# Variants of a minibinder against an OmpA family protein

The target was an OmpA family protein from Rhodocyclales.

Target sequence: MKLVQRCGIAATVLLLAACGQAPVRTTGQADAVSPVAQEEKALPPVADKPSEAQIMAQVNLDNSVFFPAGGTELDAASLKRLAALAERLKAMEEGIVTLHGYTDHLGSPSYNLAIAEQRVNAVATALRRNGIAATQIRRNAVGSERVPAACRSVQCRRLMRRVELVFGE

Starting binder sequence: MTFFDKLYENSKEILSGLSPKESEKYLIKLFKAIQENLEKTGDKEFYNKALKVYTELVIEFPGPEQ

Predicted structure:
Amino acid sequence: MKLVQRCGIAATVLLLAACGQAPVRTTGQADAVSPVAQEEKALPPVADKPSEAQIMAQVNLDNSVFFPAGGTELDAASLKRLAALAERLKAMEEGIVTLHGYTDHLGSPSYNLAIAEQRVNAVATALRRNGIAATQIRRNAVGSERVPAACRSVQCRRLMRRVELVFGE
Amino acid sequence: MTFFDKLYENSKEILSGLSPKESEKYLIKLFKAIQENLEKTGDKEFYNKALKVYTELVIEFPGPEQ
Repeated sequence: MKLVQRCGIAATVLLLAACGQAPVRTTGQADAVSPVAQEEKALPPVADKPSEAQIMAQVNLDNSVFFPAGGTELDAASLKRLAALAERLKAMEEGIVTLHGYTDHLGSPSYNLAIAEQRVNAVATALRRNGIAATQIRRNAVGSERVPAACRSVQCRRLMRRVELVFGE
Repeated sequence: MTFFDKLYENSKEILSGLSPKESEKYLIKLFKAIQENLEKTGDKEFYNKALKVYTELVIEFPGPEQ
């Protein structure tokens, strides 16, 4: 059991307690600002309340697979799309893909994190079965954390229930 | 008793004493810690086992909103 206790021994303390005594109870979500380089065909950067149409337009349909409410299994169309995306990834030198798992806003945030993780796992498994190495796959289960309140229609919520593949990062 | 059995039992005891709103905060923090551990260690076996515990806890403590 030589490894695991390596890397910054003290750093792993956070997880081993996972008991309520560990104290840093919450972290604000003070996320770093992303680079401002945005896209053109994208709708203009919105203030703090994008319209539903803007939300839907930002979903990358070509690089996403979608799920029904509460579903975590991939249908045949999604598997076919992932096979094609895996071929694209194989054609990239040193290709890396990041899987962002999202849900709609229905259900609790903690439950939605579990659903998002299961969706990411299903996609990662499908990519691995298509010859992508685990080291090429990064995972990010987001759940409903970033679903804007304006996303109310059935059509918008369907677009939120997805795993989006971001190549290169 | 394994580490994961202890994780489950300790978390369940804590969650049982929390309001639904506080339980939700605890569970989100637990998930983030599991995620961070994977980023730091790359230990997928630990990650998968910890997620099973998390999922069971989320089912037992579904939070204040559906």

All structures and changes in binding described here were computed, not measured.

Step 1. The starting binder, as the first parent, received Val58→Met in helix 3, where the valine lay against target Ser110 and Tyr111. The edit was predicted to be harmful and was dropped. The variant could not be placed reliably on the target; the longer methionine may have crowded a site suited to a compact side chain.

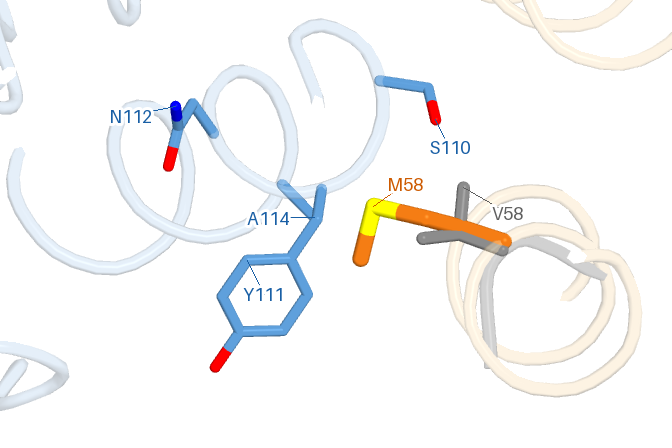
Val58→Met overlaid on the parent's pose near target Ser110 and Tyr111, with the old side chain in gray, the new one in orange and target residues in blue. In every panel, a dashed line is a polar contact in that particular model; a bond that most other predictions lack is treated as absent in the text.

Step 2. Glu24→Thr, Asp43→Lys, Leu51→His and Tyr54→His were made together. Binder Glu24 (helix 2) and Tyr54 (helix 3) had hydrogen-bonded to target Ser110, binder Leu51 had touched target Glu117, and the binder's loop residue Asp43 had no regular partner. The set underperformed the parent in silico and was discarded. No dependable pose emerged, and with several interface residues changed, no single edit could be blamed.

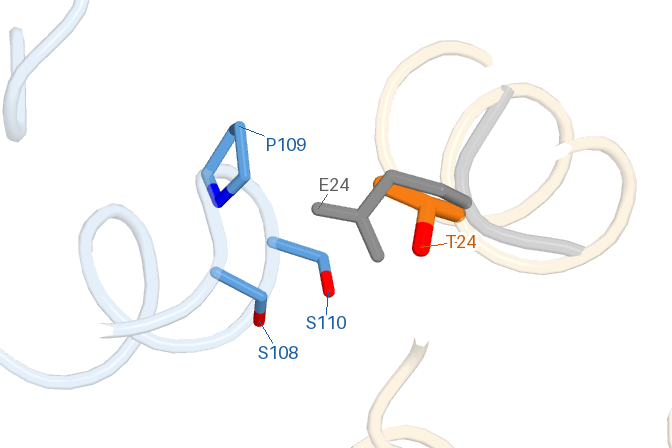
Glu24→Thr superposed on the parent's pose, beside target Ser108, Pro109 and Ser110.

Step 3. Tyr54→Thr replaced a residue that hydrogen-bonded to the backbone of target Ser110 and rested on Ser110 and Ala114. This was predicted to be harmful, so the tyrosine stayed. The new contacts were uncertain, but threonine was probably too short to reach that backbone or cover the same helical surface.

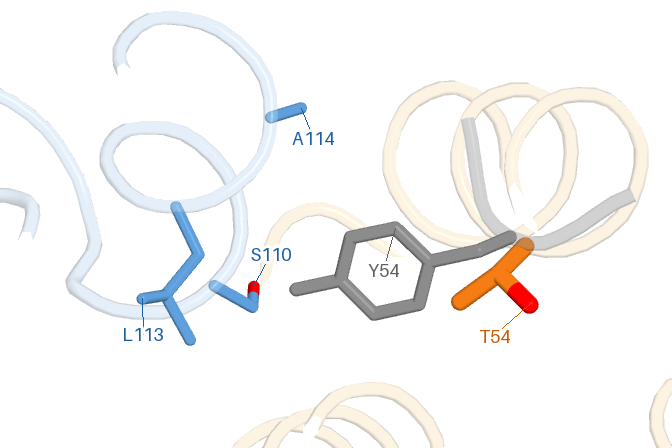
Tyr54→Thr on the parent's pose, with target Ser110, Leu113 and Ala114.

Step 4. Glu36→Met changed a helix 2 residue that had no lasting contact with the target. Predicted to be harmless but no improvement, it was not retained. The methionine also found no partner, although the pose shifted and brought binder Lys44 near the like-charged target Arg128.

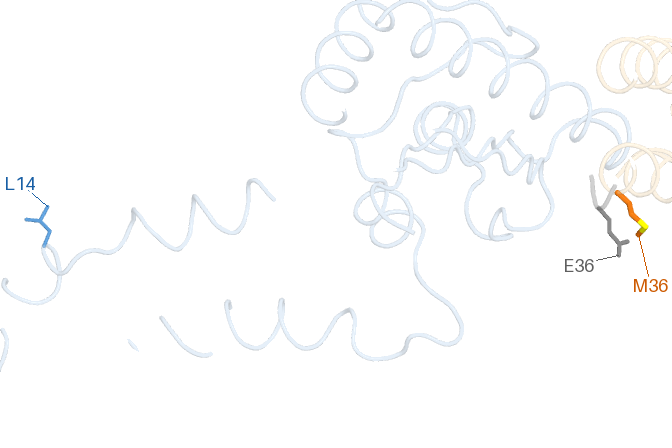
Glu36→Met, shown with target Leu14.

Step 5. Phe31→Ala removed a ring in helix 2 that lay across target Leu113 and Glu117. In silico, the variant underperformed, and the parent stood. Its placement was unreliable; a methyl group presumably left bare much of the surface that the ring had buried.

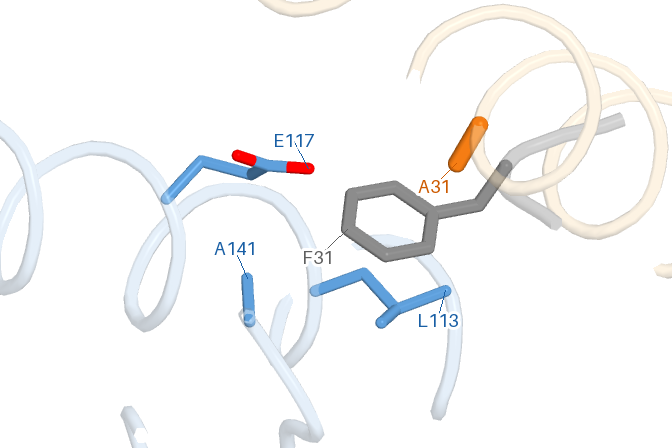
Phe31→Ala, with target Leu113, Glu117 and Ala141.

Step 6. Leu7→Tyr was made in helix 1, at a position that did not consistently touch the target. The variant performed on a par with the parent in silico and was set aside. Tyr7 remained outside the interface, but the binder moved. Its Gln35 and Lys44 gained hydrogen bonds to the target backbone at Ala141 and Ala134, respectively, its Ile28 traded target Leu113 for Pro109, and its Phe31 and Tyr54 lost some packing. These changes may have cancelled out.

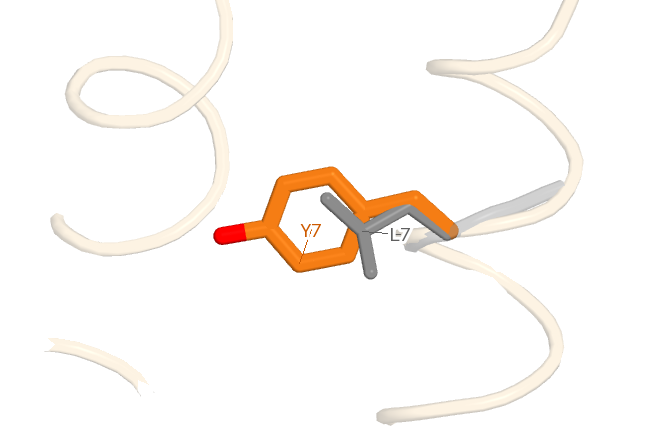
Leu7→Tyr with the parent overlaid on the new pose and no target residue near enough to draw.

Step 7. Phe46→Tyr added a hydroxyl to a helix 3 ring that lacked any persistent target contact. The edit was predicted to be neutral, and the parent was kept. Despite a shift in pose, the tyrosine did not engage the target either, which probably explained the indifference.

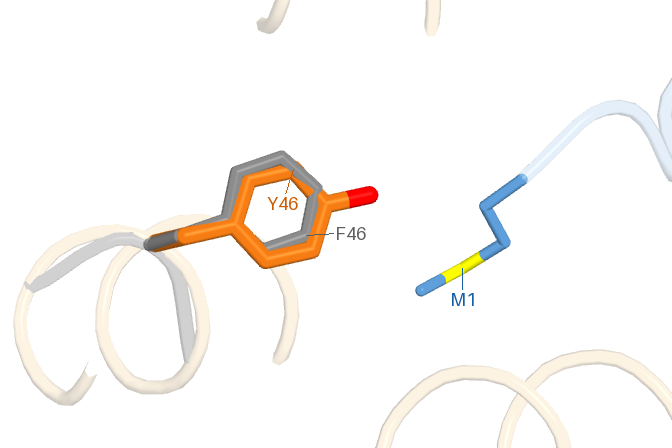
Phe46→Tyr and target Met1, with the parent overlaid on the new pose.

Step 8. Leu51→Phe enlarged a helix 3 side chain that had rested against target Glu117. The variant outperformed the parent in silico by a wide margin and replaced it. The ring spanned target Ala114, Glu117 and Gln118. In the adjusted pose, binder Tyr47 gained hydrogen bonds to target Asn121 and Arg139, while binder Glu24 gave up its packing against target Pro109 and Ser110. The broad, flat ring likely covered this face of the target helix better than leucine could.

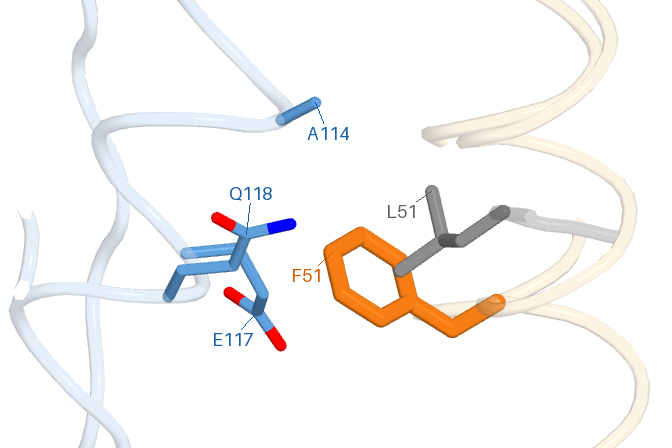
Leu51→Phe, with target Ala114, Glu117 and Gln118.

Step 9. Glu24→Lys reversed the charge of a residue that now hydrogen-bonded to target Ser108 and Ser110, including the latter's backbone. The reversal was predicted to be very harmful and was rejected. No trustworthy pose was obtained. These serines lay at the start of a target helix, where exposed backbone NH groups generally favor an acceptor with a negative charge, and lysine probably failed to fill that role.

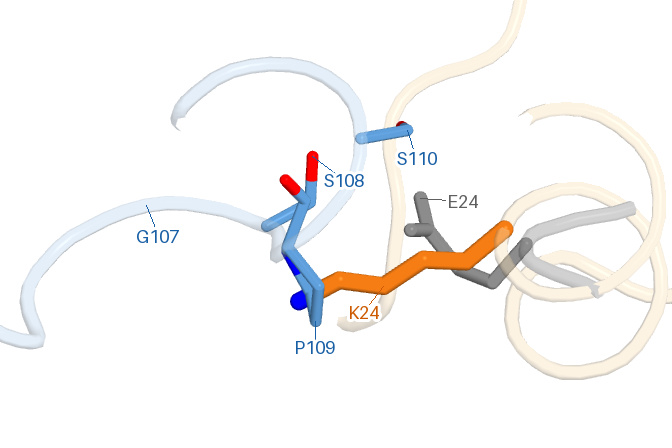
Glu24→Lys on the parent's pose, beside target Gly107 through Ser110.

Step 10. Phe3→Ile, Ser19→Phe, Ile28→Asn and Val58→Thr were combined. The first two positions had no stable target contacts, whereas Ile28 in binder helix 2 touched target Ser110 and Leu113, and binder Val58 touched target Ser110 and Tyr111. The combination fell far below the parent in silico and was dropped. Its contacts could not be assigned. Polar groups at two packing positions were a plausible cause, though neither edit was tested alone.

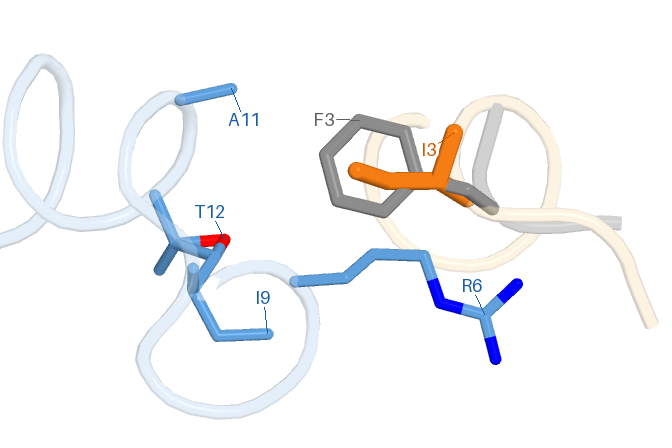
Phe3→Ile on the parent's pose, with target Arg6, Ile9, Ala11 and Thr12.

Step 11. This step joined Phe3→Asn, Leu7→Tyr, Ile28→Trp and Phe46→Leu. Of the replaced residues, only Ile28 held steadily to the target, at Ser110 and Leu113. The edits were predicted to be strongly harmful together, and none was kept. The model gave no clear arrangement. Tryptophan may have been too bulky for the site, or losing the phenylalanines may have loosened the binder's own fold.

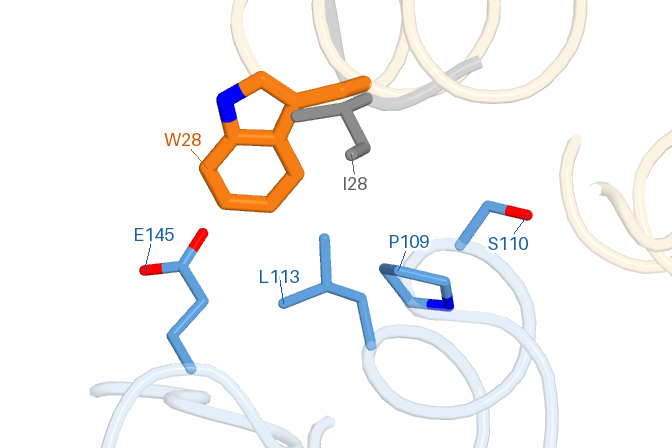
Ile28→Trp superposed on the parent's pose, with target Pro109, Ser110, Leu113 and Glu145.

Step 12. Tyr54→Ser shortened the side chain that covered target Ser110 and Ala114 and bonded to the Ser110 backbone. The variant greatly underperformed in silico, leaving the parent in place. Its pose was unresolved. As with threonine, a hydroxyl apparently was not enough without the ring that positioned it and supplied the packing.

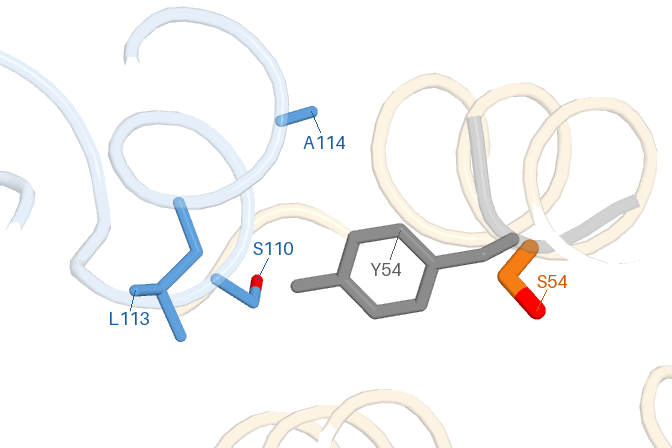
Tyr54→Ser on the parent's pose, near target Ser110, Leu113 and Ala114.

Step 13. Gln66→Ile altered the binder's last residue, which only grazed target Gly107. The edit was predicted to be harmless, with no real gain, and was not carried forward. The pose shifted and isoleucine settled against that glycine, but such a contact from a chain end probably contributed little.

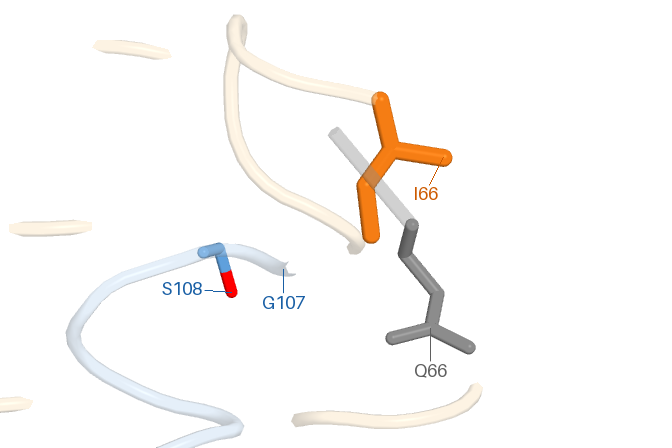
Gln66→Ile near target Gly107 and Ser108, with the parent overlaid on the new pose.

Step 14. Phe3→Tyr, Leu30→Ile, Phe31→Asn and Gln66→Met were introduced at once. Binder Phe31 had covered target Leu113 and Glu117, binder Gln66 had brushed target Gly107, and the other two had no regular partners. The set was predicted to be highly harmful and was discarded. No reliable complex was modelled. Loss of the Phe31 ring was the likeliest cause, given step 5, although the other edits could have contributed.

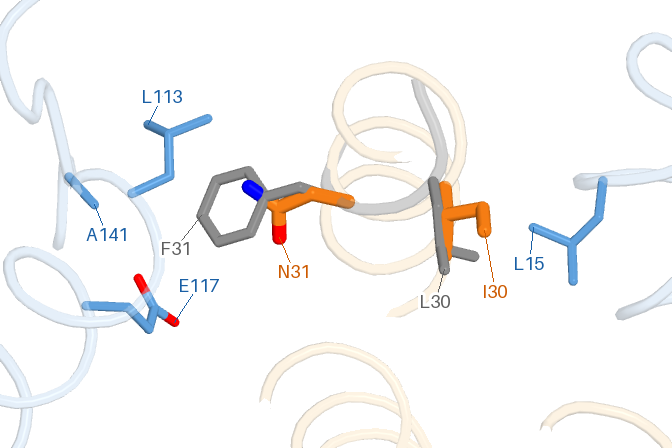
Phe31→Asn and Leu30→Ile on the parent's pose, with target Leu15, Leu113, Glu117 and Ala141.

Step 15. Glu24→Asp removed one methylene from the acid that hydrogen-bonded to target Ser108 and Ser110. The edit was predicted to be helpful, and the variant became the parent. Aspartate bonded to the side chain and backbone of target Ser110 and also lay against Pro109. As the pose moved, binder Gln66 gained packing with target Pro109 and a hydrogen bond to target Ser144, while binder Tyr54 lost its packing with target Ser110. The shorter acid may have allowed a closer fit at the start of the target helix.

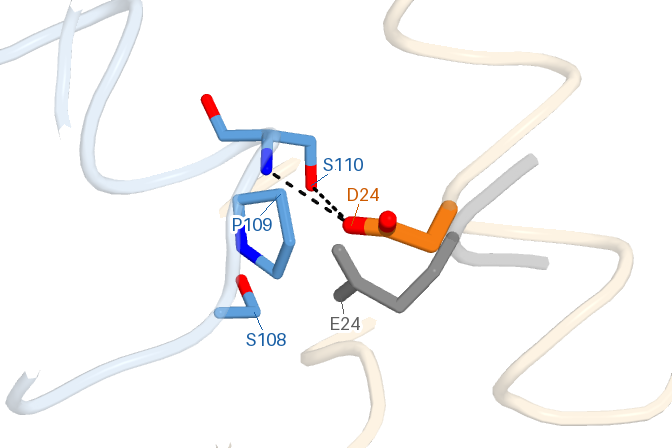
Glu24→Asp, with target Ser108, Pro109 and Ser110.

Step 16. Ile28→Val, Lys44→Glu, Tyr47→Phe and Glu65→Pro were made together. The isoleucine had touched target Ser110 and Leu113, and the glutamate, in the binder's tail, had skimmed target Gly107. In helix 3, the lysine had sat near target Arg128, and the tyrosine had hydrogen-bonded to target Glu117 and Asn121. The variant outperformed the parent in silico, and all four edits were carried forward. Binder Glu44 formed a salt bridge with target Arg128, Val28 additionally reached target Pro109, Phe47 rested on target Glu117, and Pro65 lightly touched target Gly107 and Ser108. The shifted pose added a salt bridge from binder Lys32 to target Glu145 and a backbone hydrogen bond from binder Gln66 to target Gly107. Binder Tyr54 regained its packing with target Ser110, while binder Gln35 lost a hydrogen bond to target Glu117. Turning repulsion into attraction at position 44 was a plausible contributor, but no edit was isolated.

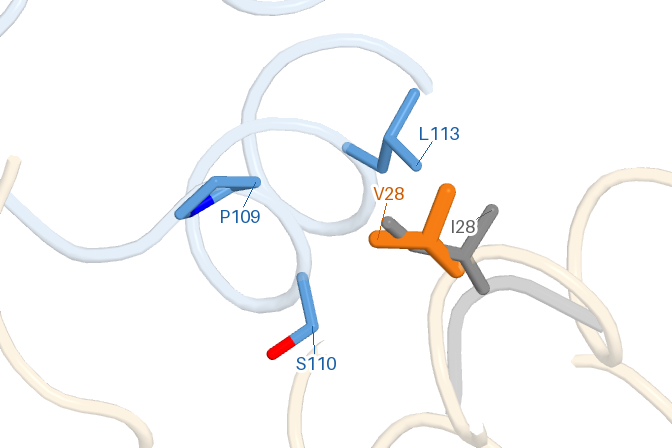
Ile28→Val, with target Pro109, Ser110 and Leu113.

Step 17. Asp24→Glu lengthened the acid again, where aspartate bonded to target Ser108 and Ser110 and touched Pro109. The reversion was predicted to be harmful, so aspartate remained. Glutamate preserved the hydrogen bonds but lost the proline contact, and binder Gln66 lost its bond to target Gly107 and its packing with target Pro109. Together with step 15, this suggested that length mattered here as well as charge.

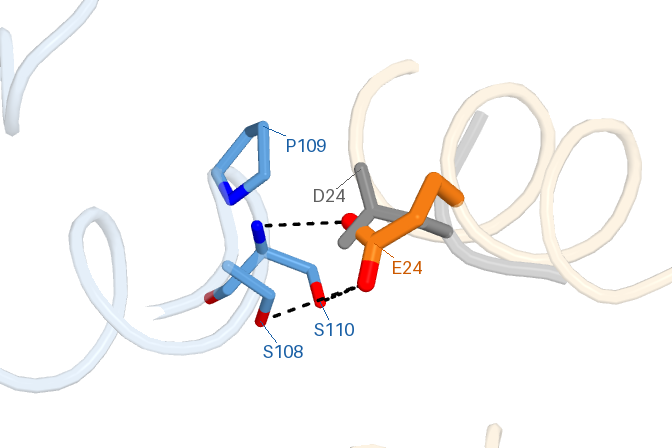
Asp24→Glu, beside target Ser108, Pro109 and Ser110.

Step 18. Asp24→Lys, Gln35→Ile, Glu44→Asp and Phe51→Thr were combined. The aspartate had engaged target Ser108 through Ser110, the glutamine had grazed the target strand at Arg139 through Ala141, the glutamate had paired with target Arg128, and the phenylalanine had covered target Ala114, Glu117 and Gln118. In silico, the variant underperformed severely and was rejected. It had no credible pose. Steps 8 and 9 pointed to the lost ring and the introduced lysine as likely causes, without excluding the other edits.

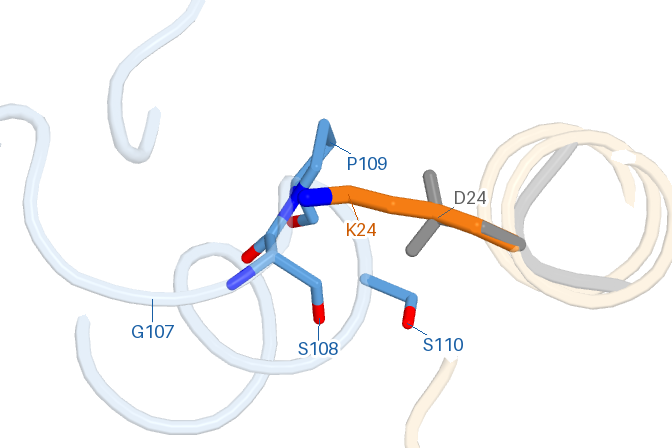
Asp24→Lys on the parent's pose, with target Gly107 through Ser110.

The best design overall came from step 16 and far outperformed the starting binder in silico. It carried Glu24→Asp, Ile28→Val, Lys44→Glu, Tyr47→Phe, Leu51→Phe and Glu65→Pro, and its interface was modelled with confidence.

Final binder sequence: MTFFDKLYENSKEILSGLSPKESDKYLVKLFKAIQENLEKTGDEEFFNKAFKVYTELVIEFPGPPQ

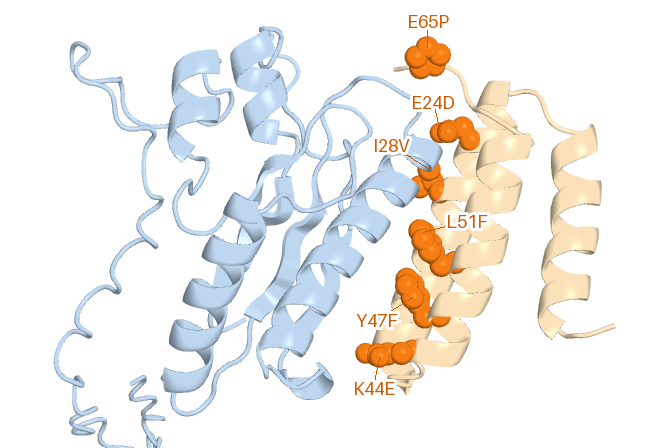
The whole final complex, with the target in pale blue, the binder in pale orange and side chains that differ from the start as orange spheres.

The predictions favored a binder whose helices 2 and 3 covered the target helix from Pro109 to Gln118. At binder position 24 they favored a short acid, aspartate over glutamate, bonded to target Ser108 and Ser110. Farther along they favored aromatic side chains on the binder: Phe31 over target Leu113 and Glu117, Phe51 over target Ala114, Glu117 and Gln118, and Tyr54 reaching the backbone of target Ser110. The binder's aliphatic Leu27, Val28 and Val58 surrounded that serine. The best design also placed its Phe47 on target Glu117 and paired its Lys32 and Glu44 with target Glu145 and Arg128, though these features were not tested individually. The predictions disfavored lysine at binder position 24, small replacements for the rings at 31 and 54, and methionine at 58. Asparagine or tryptophan at 28 and polar residues at 51 or 58 were suspect on the weaker evidence of combined edits, and single edits away from the interface brought no predicted gain.